# A minibinder against the EAL domain of YkoW

One methionine sat at the heart of this site, its flexible, greasy side chain reaching toward two binder helices at once. It belonged to our target, the EAL domain of the signaling protein YkoW from Bacillus subtilis. Every structure and binding outcome here was predicted by computation, and none came from an assay.

The target sequence: KLNQEMVLREAIENDRFVLHYQPQFSVKKQKMTGAEALIRLVTPDGQLRPPGEFIGVAEETGLIIDIGKWIIDEACKQARIWHDKGYDLSVAINISARQFQSKDLIPLIKDTLNKYQLPPQLLEVEVTESMTMDNLNHSKKVLSSLTELGIRISIDDFGTGHSSLSYLKDFPIHRLKIDKSFIDDIQTHPKSEQITGAIIAMGHQLSLQVIAEGVENAAQKQLLFEKGCDHLQGFFFSRPIPPEQFEQFIIEQP

The 83-residue starting binder: DDNRSAFIALMLVMALAKLYKNDGGDEEALQELKKILKEAVDILSPEDARMLLEVLRAIFGDVGDDNEEEFKEIEEELERIIQ

Backbone model:
């Protein structure tokens, strides 16, 4: 644990992170319209480590704050580059629980948007339901501030245990994300199909878009298409890839 | 208004999804579902209640396989709202 903390501190000091991007496919437009930014740690020998191998230590040590600042800066920079090239893409970033509770989050995002002159609607913030429950007053302030800046918000599709009417009514969110665990067996388990269909239908009644993650095969894609899902993401389309490879997807689209 | 019904219906679908992932054995999630439903009884539209009933039955209501008494209570409450 101390060794992993020292590796992370060295990585922060020496800029040993990169972002890979996973395409988000629009069912209506039949093309890629978004990208989820996913961090990778670059080891001294040039190998890439996915976030599951280091984010836990980063959160425990508080280093996630520094890493999160880097993610926001790099994602906004990349979104601006794609904007300047004329690509119609949004970039989604994940916000950690420690970042969400930080007083510095909103100023950081505002300053970064100004730094790159990025239209705010090209940035999307992904938050989990549990992240927003710890302090409802703070959560209302953060989510309202993001929306006032013009930033889109995606939220986990899971929510119990709180006064959700006031929560959803007061929080202008834009997209619901259906967890991979419902998608894995959607074609073989009627229960997963029914739950997924209900989430999509209810999201639409609330004027929310719905994205399903973890799409790995054509049968899953077809079922989600038939259920009216708005966006799809998963290995069926692409793994997370470097920005240069991502641009090949953009160029090859009709 | 229709938005209030849709909001509480989404809450209930998410609670049902949590129960599904725990095979219906999460007592805390079940009690929270019942609490939300009691507060929702005057808010849910018949159409949203019908959708929730379909989800509930798909998760827990294969006729010979599901005999949880608490799910029957929830089913009956949704049927009352539909009528």
């Amino acid at each position: 644990k101390l060794n992993q903390e020292m590796v992370l501190r060295e990585a922060i000091e020496n800029d040993r992170f990169v972002l890979h991007y996973q395409p988000q496919f629009s069912v209506k437009k039949q093309k890629m319209t978004g990208a989820e930014a996913l961090i990778r740690l670059v080891t001294p020998d040039g190998q890439l480590r996915p976030p599951g191998e280091f984010i836990g230590v980063a959160e425990e040590t508080g280093l996630i704050i520094d890493i999160g600042k880097w993610i926001i800066d790099e994602a906004c920079k990349q979104a601006r580059i794609w904007h300047d090239k004329g690509y119609d893409l949004s970039v989604a970033i994940n916000i950690s629980a420690r970042q969400f509770q930080s007083k510095d989050l909103i100023p950081l995002i505002k300053d970064t948007l100004n730094k790159y002159q990025l239209p705010p609607q090209l940035l999307e913030v992904e938050v989990t339901e549990s992240m927003t429950m710890d302090n409802l007053n703070h959560s209302k302030k953060v989510l309202s501030s993001l929306t006032e800046l013009g930033i889109r918000i995606s939220i986990d599709d899971f929510g119990t245990g709180h006064s959700s009417l006031s929560y959803l009514k007061d929080f202008p969110i834009h997209r619901l994300k259906i967890d991979k665990s419902f998608i894995d067996d959607i074609q073989t388990h009627p229960k997963s199909e029914q739950i997924t269909g209900a989430i999509i239908a209810m999201g639409h009644q609330l004027s929310l878009q719905v994205i399903a993650e973890g799409v790995e095969n054509a049968a899953q894609k077809q079922l989600l298409f038939e259920k009216g899902c708005d966006h799809l993401q998963g290995f069926f389309f692409s793994r997370p890839i470097p920005p240069e490879q991502f641009e090949q997807f953009i160029i090859e689209q009709p | 208004d229709d938005n209030r019904s849709a909001f509480i219906a989404l809450m209930l679908v998410m609670a049902l999804a949590k129960l599904y992932k725990n095979d219906g054995g999460d007592e805390e999630a079940l009690q929270e579902l019942k609490k939300i439903l009691k507060e929702a009884v005057d808010i849910l539209s018949p159409e949203d209640a019908r959708m929730l009933l379909e989800v509930l039955r798909a998760i827990f209501g294969d006729v010979g396989d599901d005999n949880e008494e608490e799910f029957k209570e929830i089913e009956e409450e949704l049927e009352r709202i539909i009528q």

That methionine was M202. Like every residue numbered above 100 here, it was the target's; lower numbers were the binder's. A script chose the replacements, each made on the running best.

## The hydrophobic patch under helix 1

Let's begin with L10->V. This helix 1 leucine lay against L176, M202 and L206. Binding-wise, the variant was predicted to be severely impaired. It could not be placed reliably on the target, so there were no new contacts to read. Valine, shorter and less comfortable in a helix, probably left this patch underfilled.

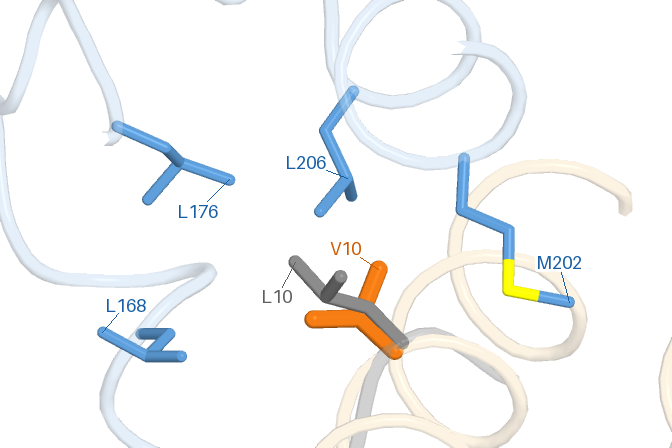
L10->V near L176, M202 and L206, with the old side chain gray, the new one orange and target residues blue. The close-ups each come from a single predicted structure, whose polar contacts are dashed; the text goes by what most predictions agree on, which may be fewer bonds.

One turn earlier, F7->N replaced a ring that touched L165, L168, K169 and L206. The predicted association with the target was disfavored relative to the running best. Again the pose was uncertain, but a small polar amide would likely be a poor partner for leucines.

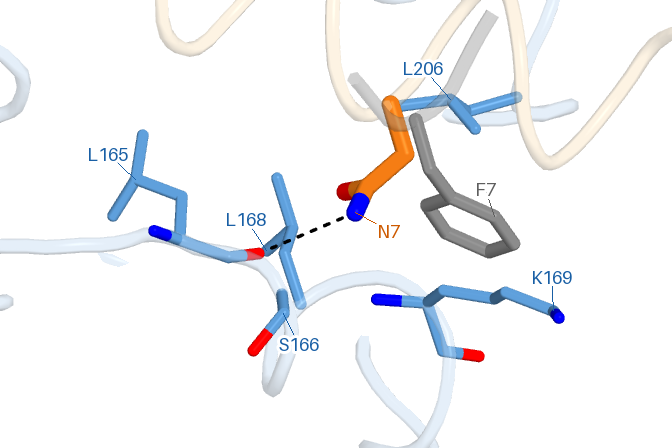
F7->N beside L165, L168, K169 and L206.

## The rim at Q205 and H162

In helix 3, D48->N changed an aspartate that hydrogen-bonded to Q205. Set against the running best, this variant was a stronger predicted binder, and it was carried forward. Asparagine kept the bond and added contact with M202, although L10 lost touch with L206. A neutral amide may be easier than a charge to tuck beside methionine.

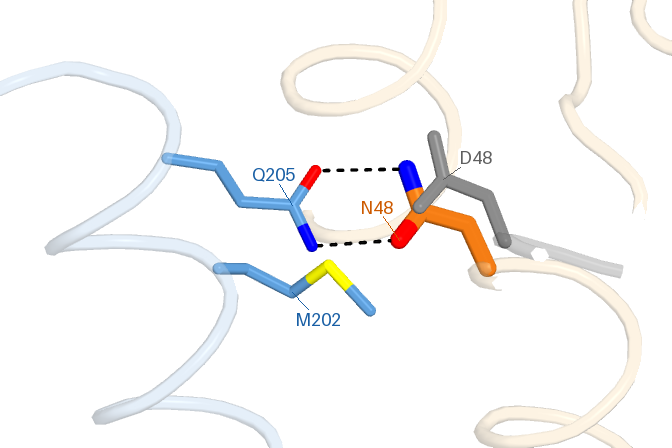
D48->N with M202 and Q205.

Over in helix 2, E32->R reversed the charge of a residue that only grazed H162. The computed outcome was a wash, and glutamate stayed. Arginine also just brushed the histidine, apparently gaining little purchase, while F7 picked up F158.

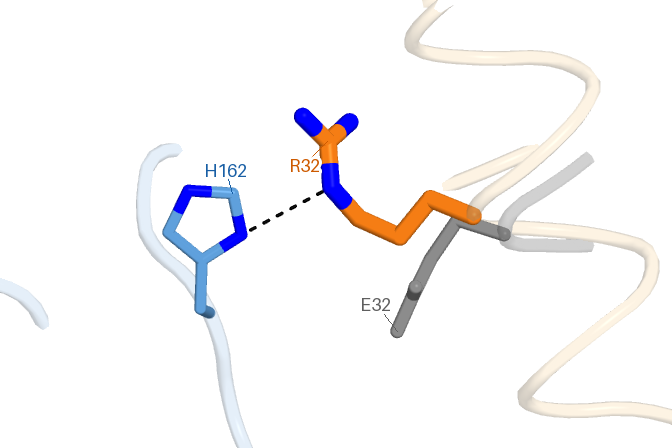
E32->R near H162.

## Along the length of helix 1

Next came N3->Y/F7->L. N3 skimmed Q205 and L206, while F7 rested on L168, K169 and L206. The variant was expected to bind more strongly than the running best, and both replacements were kept. Tyrosine settled against L206 and leucine retained the phenylalanine's partners, though I8 left L165. Fuller cover of L206 may have helped, but this design could not divide the credit.

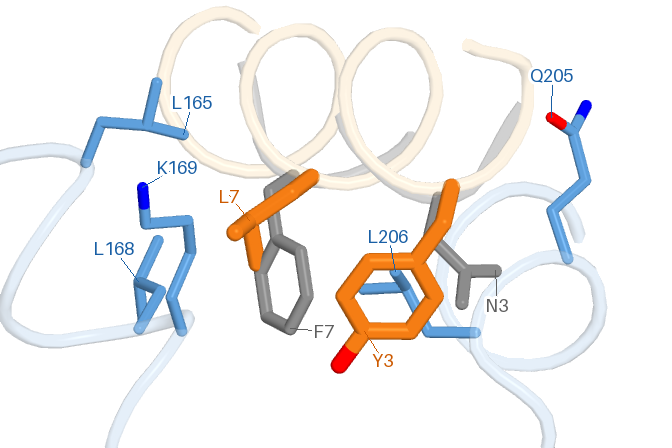
N3->Y/F7->L among L165, L168, K169, Q205 and L206.

Y3->F then removed the hydroxyl from the tyrosine lying on L206. In the prediction, binding was essentially unchanged, so tyrosine remained. Phenylalanine touched both K169 and L206, suggesting that the ring mattered more than its hydroxyl.

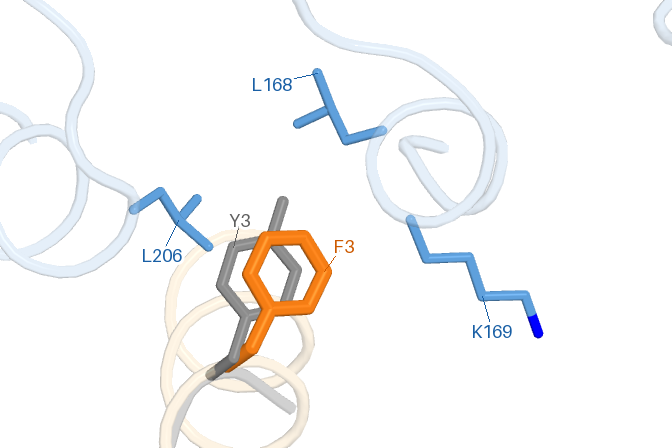
Y3->F beside L168, K169 and L206.

A17->Y/I59->R changed two helices together. A17, farther along helix 1, faced F182; I59, in helix 3, touched I195 and made a backbone hydrogen bond with K191. For this binder, modelled association was heavily disfavored, and the pair was dropped. Tyrosine reached F182 and bonded to S181, but K21 lost those same partners. Arginine kept I195 without the K191 bond. The ring may have crowded out K21, or the new charge may have sat badly near K191; neither replacement was tried alone.

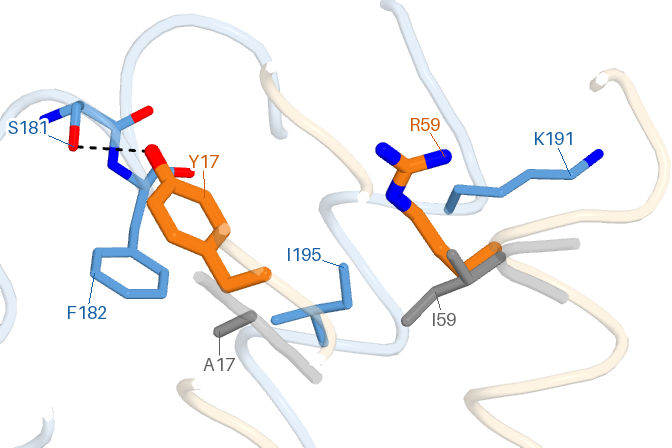
A17->Y/I59->R with S181, F182, K191 and I195.

Midway along helix 1, V13->I enlarged a valine that met A198. The variant was predicted to be an equivalent binder, and valine stayed. Isoleucine extended to I199 and M202. Elsewhere, I8 and I43 gained L165 while M11 lost it, and M51 lost A201. The extra carbon seemed to rearrange the packing without improving it.

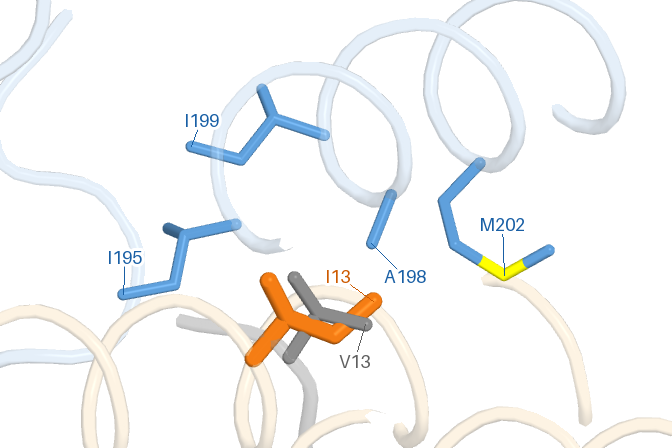
V13->I near A198, I199 and M202.

## The H162 loop and the leucine patch

E32->R came up again, now with Y3 and L7 in place and the glutamate lightly brushing H162 and S163. The predicted outcome was a gain over the running best, and arginine was adopted. This time it lay against H162. Y3 also gained K169, L7 gained F158 and I8 regained L165, while M14 lost F158. Arginine's flat tip can stack on histidine, but given the earlier tie, any benefit apparently depended on the rest of the binder.

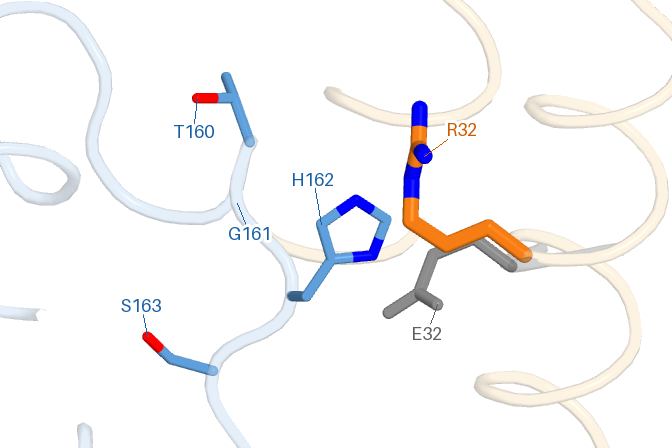
E32->R beside T160, G161, H162 and S163.

With L7->V/L10->F, one side chain shrank as its neighbor grew. L7 had touched F158, L165, L168, K169 and L206; L10 had touched F158, I199, M202 and L206. The variant was expected to bind far more weakly and was set aside. Valine gave up F158 and K169, and phenylalanine traded I199 for L176. Farther along, M14 exchanged T160 for F158 and A17 left I195. The redistributed bulk may have shifted the helix, with either replacement or both responsible.

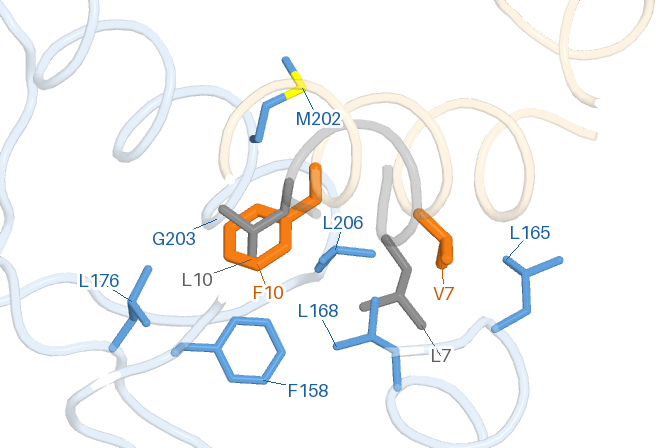
L7->V/L10->F among F158, L165, L168, L176, M202 and L206.

Y3->R replaced a tyrosine that now lay against K169 and L206 and hydrogen-bonded to the K169 backbone. Predicted binding was badly impaired, so tyrosine held its place. Arginine bonded to the backbones of F171 and L206 but lost the ring's packing, while L7 lost L165 and K169, and A9 lost M202. Those new bonds probably could not make up for an aromatic surface, particularly with a positive charge brought near K169.

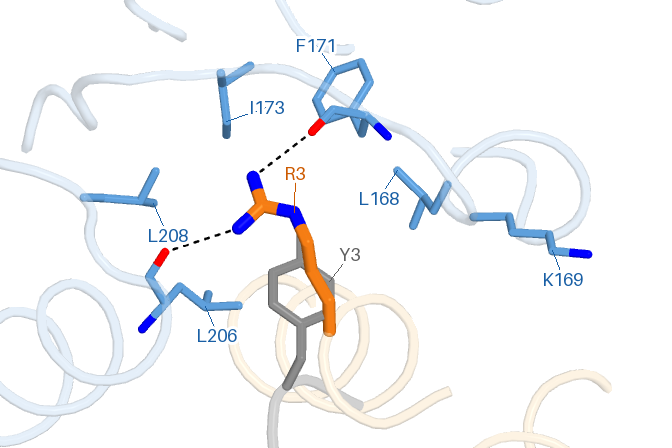
Y3->R near K169, F171 and L206.

R32->S shortened the side chain resting on H162. The computed association was strongly disfavored relative to the running best, and arginine stayed. Serine hardly reached the histidine, and M14 moved from T160 to F158. Lost reach likely contributed, though it did not fully explain so large a drop, since glutamate had made little contact either.

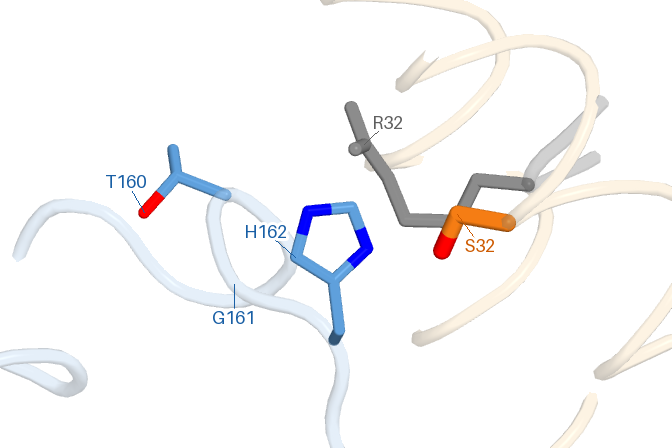
R32->S with T160, G161 and H162.

## Around K191 and the glycine-rich loop

Back in helix 3, A58->I added bulk to an alanine touching Q194. Set against the running best, the variant was an equivalent binder in the model, and it was not kept. Isoleucine added contact with K191 and I195, plus a backbone hydrogen bond with K191. At the far end, helix 1 gained contacts with F171 but loosened at K169, Q205 and L165, so gains and losses may have cancelled.

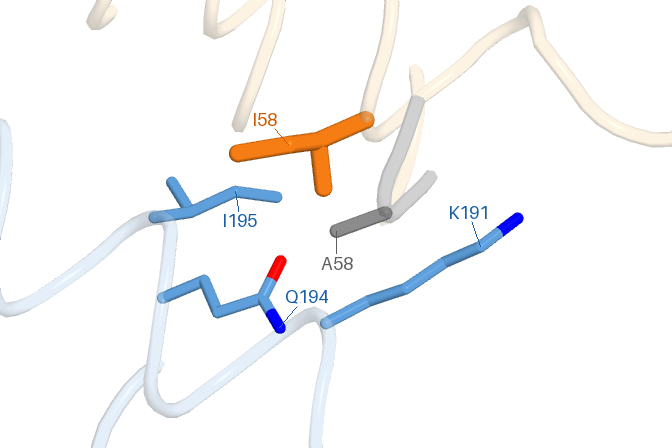
A58->I beside K191, Q194 and I195.

Y20->F took the hydroxyl from a helix 1 tyrosine that touched K191 and I195 and hydrogen-bonded to S192. The predicted outcome was a loss, and tyrosine was retained. The ring kept its neighbors, but the S192 bond disappeared. D62 formed a salt bridge with K191, evidently not enough to compensate. This hydroxyl, unlike the one at position 3, seemed to matter.

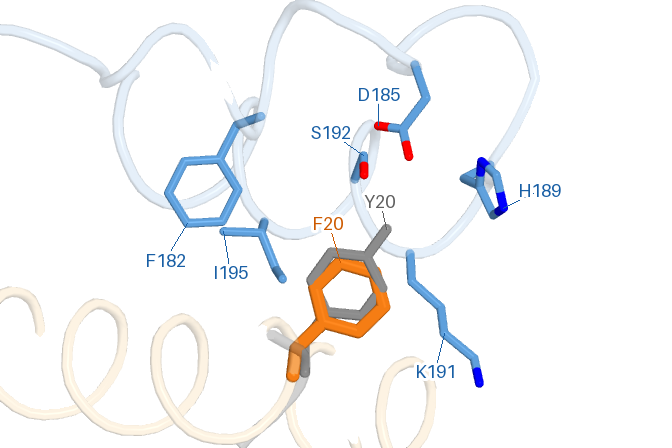
Y20->F near K191, S192 and I195.

In V13->I/M14->R, the valine had touched A198, and the methionine had lain across G159, T160 and I199. The variant was expected to bind much more weakly than the running best and was dropped. Isoleucine added M202. Arginine left the methionine's partners, forming a salt bridge with E129, touching D157 and F158, and bonding to the F158 backbone. Because V13->I alone had been neutral earlier, arginine was the likelier cause, perhaps through the cost of burying its charge.

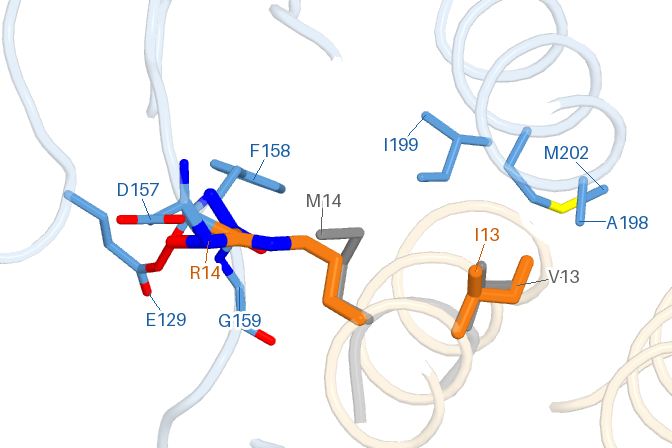
V13->I/M14->R with E129, D157, F158, G159, I199 and M202.

R32->W put a large ring in place of the arginine lying on H162. Binding-wise, the variant was predicted to be impaired, and arginine remained. Tryptophan also lay against H162, so the contacts did not explain the difference. Arginine's flexibility or charge may have counted.

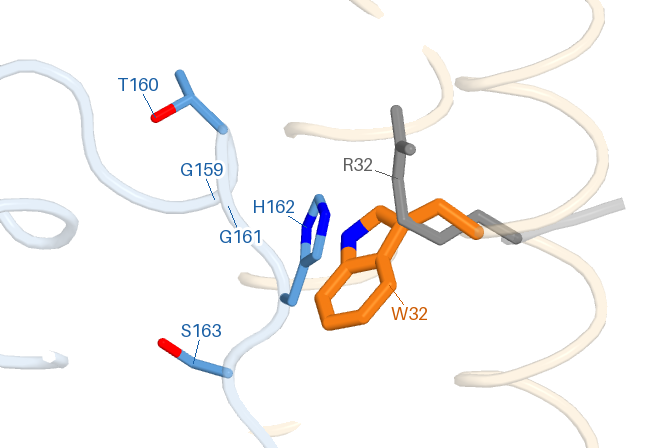
R32->W beside T160, G161, H162 and S163.

## What this target wants

The overall best design carried N3->Y/F7->L/E32->R/D48->N. It was predicted to bind far better than the starting binder, with a confidently modelled interface.

Its sequence: DDYRSALIALMLVMALAKLYKNDGGDEEALQRLKKILKEAVDILSPENARMLLEVLRAIFGDVGDDNEEEFKEIEEELERIIQ

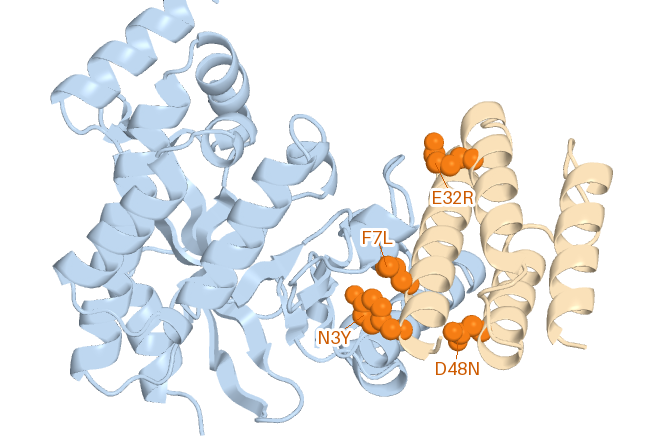
The whole final complex, with the target pale blue, the binder pale orange and the side chains that differ from the start as orange spheres.

The predictions favored a hydrophobic face on helix 1, covering the target's F158, L165, L168, I199, M202 and L206. That meant an aromatic ring at binder position 3, a sizable nonpolar residue at 7, leucine at 10 and methionine at 14, with either valine or isoleucine at 13.

Around that core, they favored particular polar groups: a tyrosine at 20 bonding to S192, a neutral asparagine at 48 beside Q205 and M202, and, once Y3 and L7 were present, an arginine at 32 against H162. Alanine at 17 and isoleucine at 59 fared better than the tyrosine and arginine tried together there.

They argued against shrinking the core leucines, putting asparagine at 7, or placing arginine at 3 and probably at 14. Added hydrogen bonds and salt bridges did not rescue designs that disturbed the nonpolar fit, and extra bulk at 13 or 58 brought no predicted gain.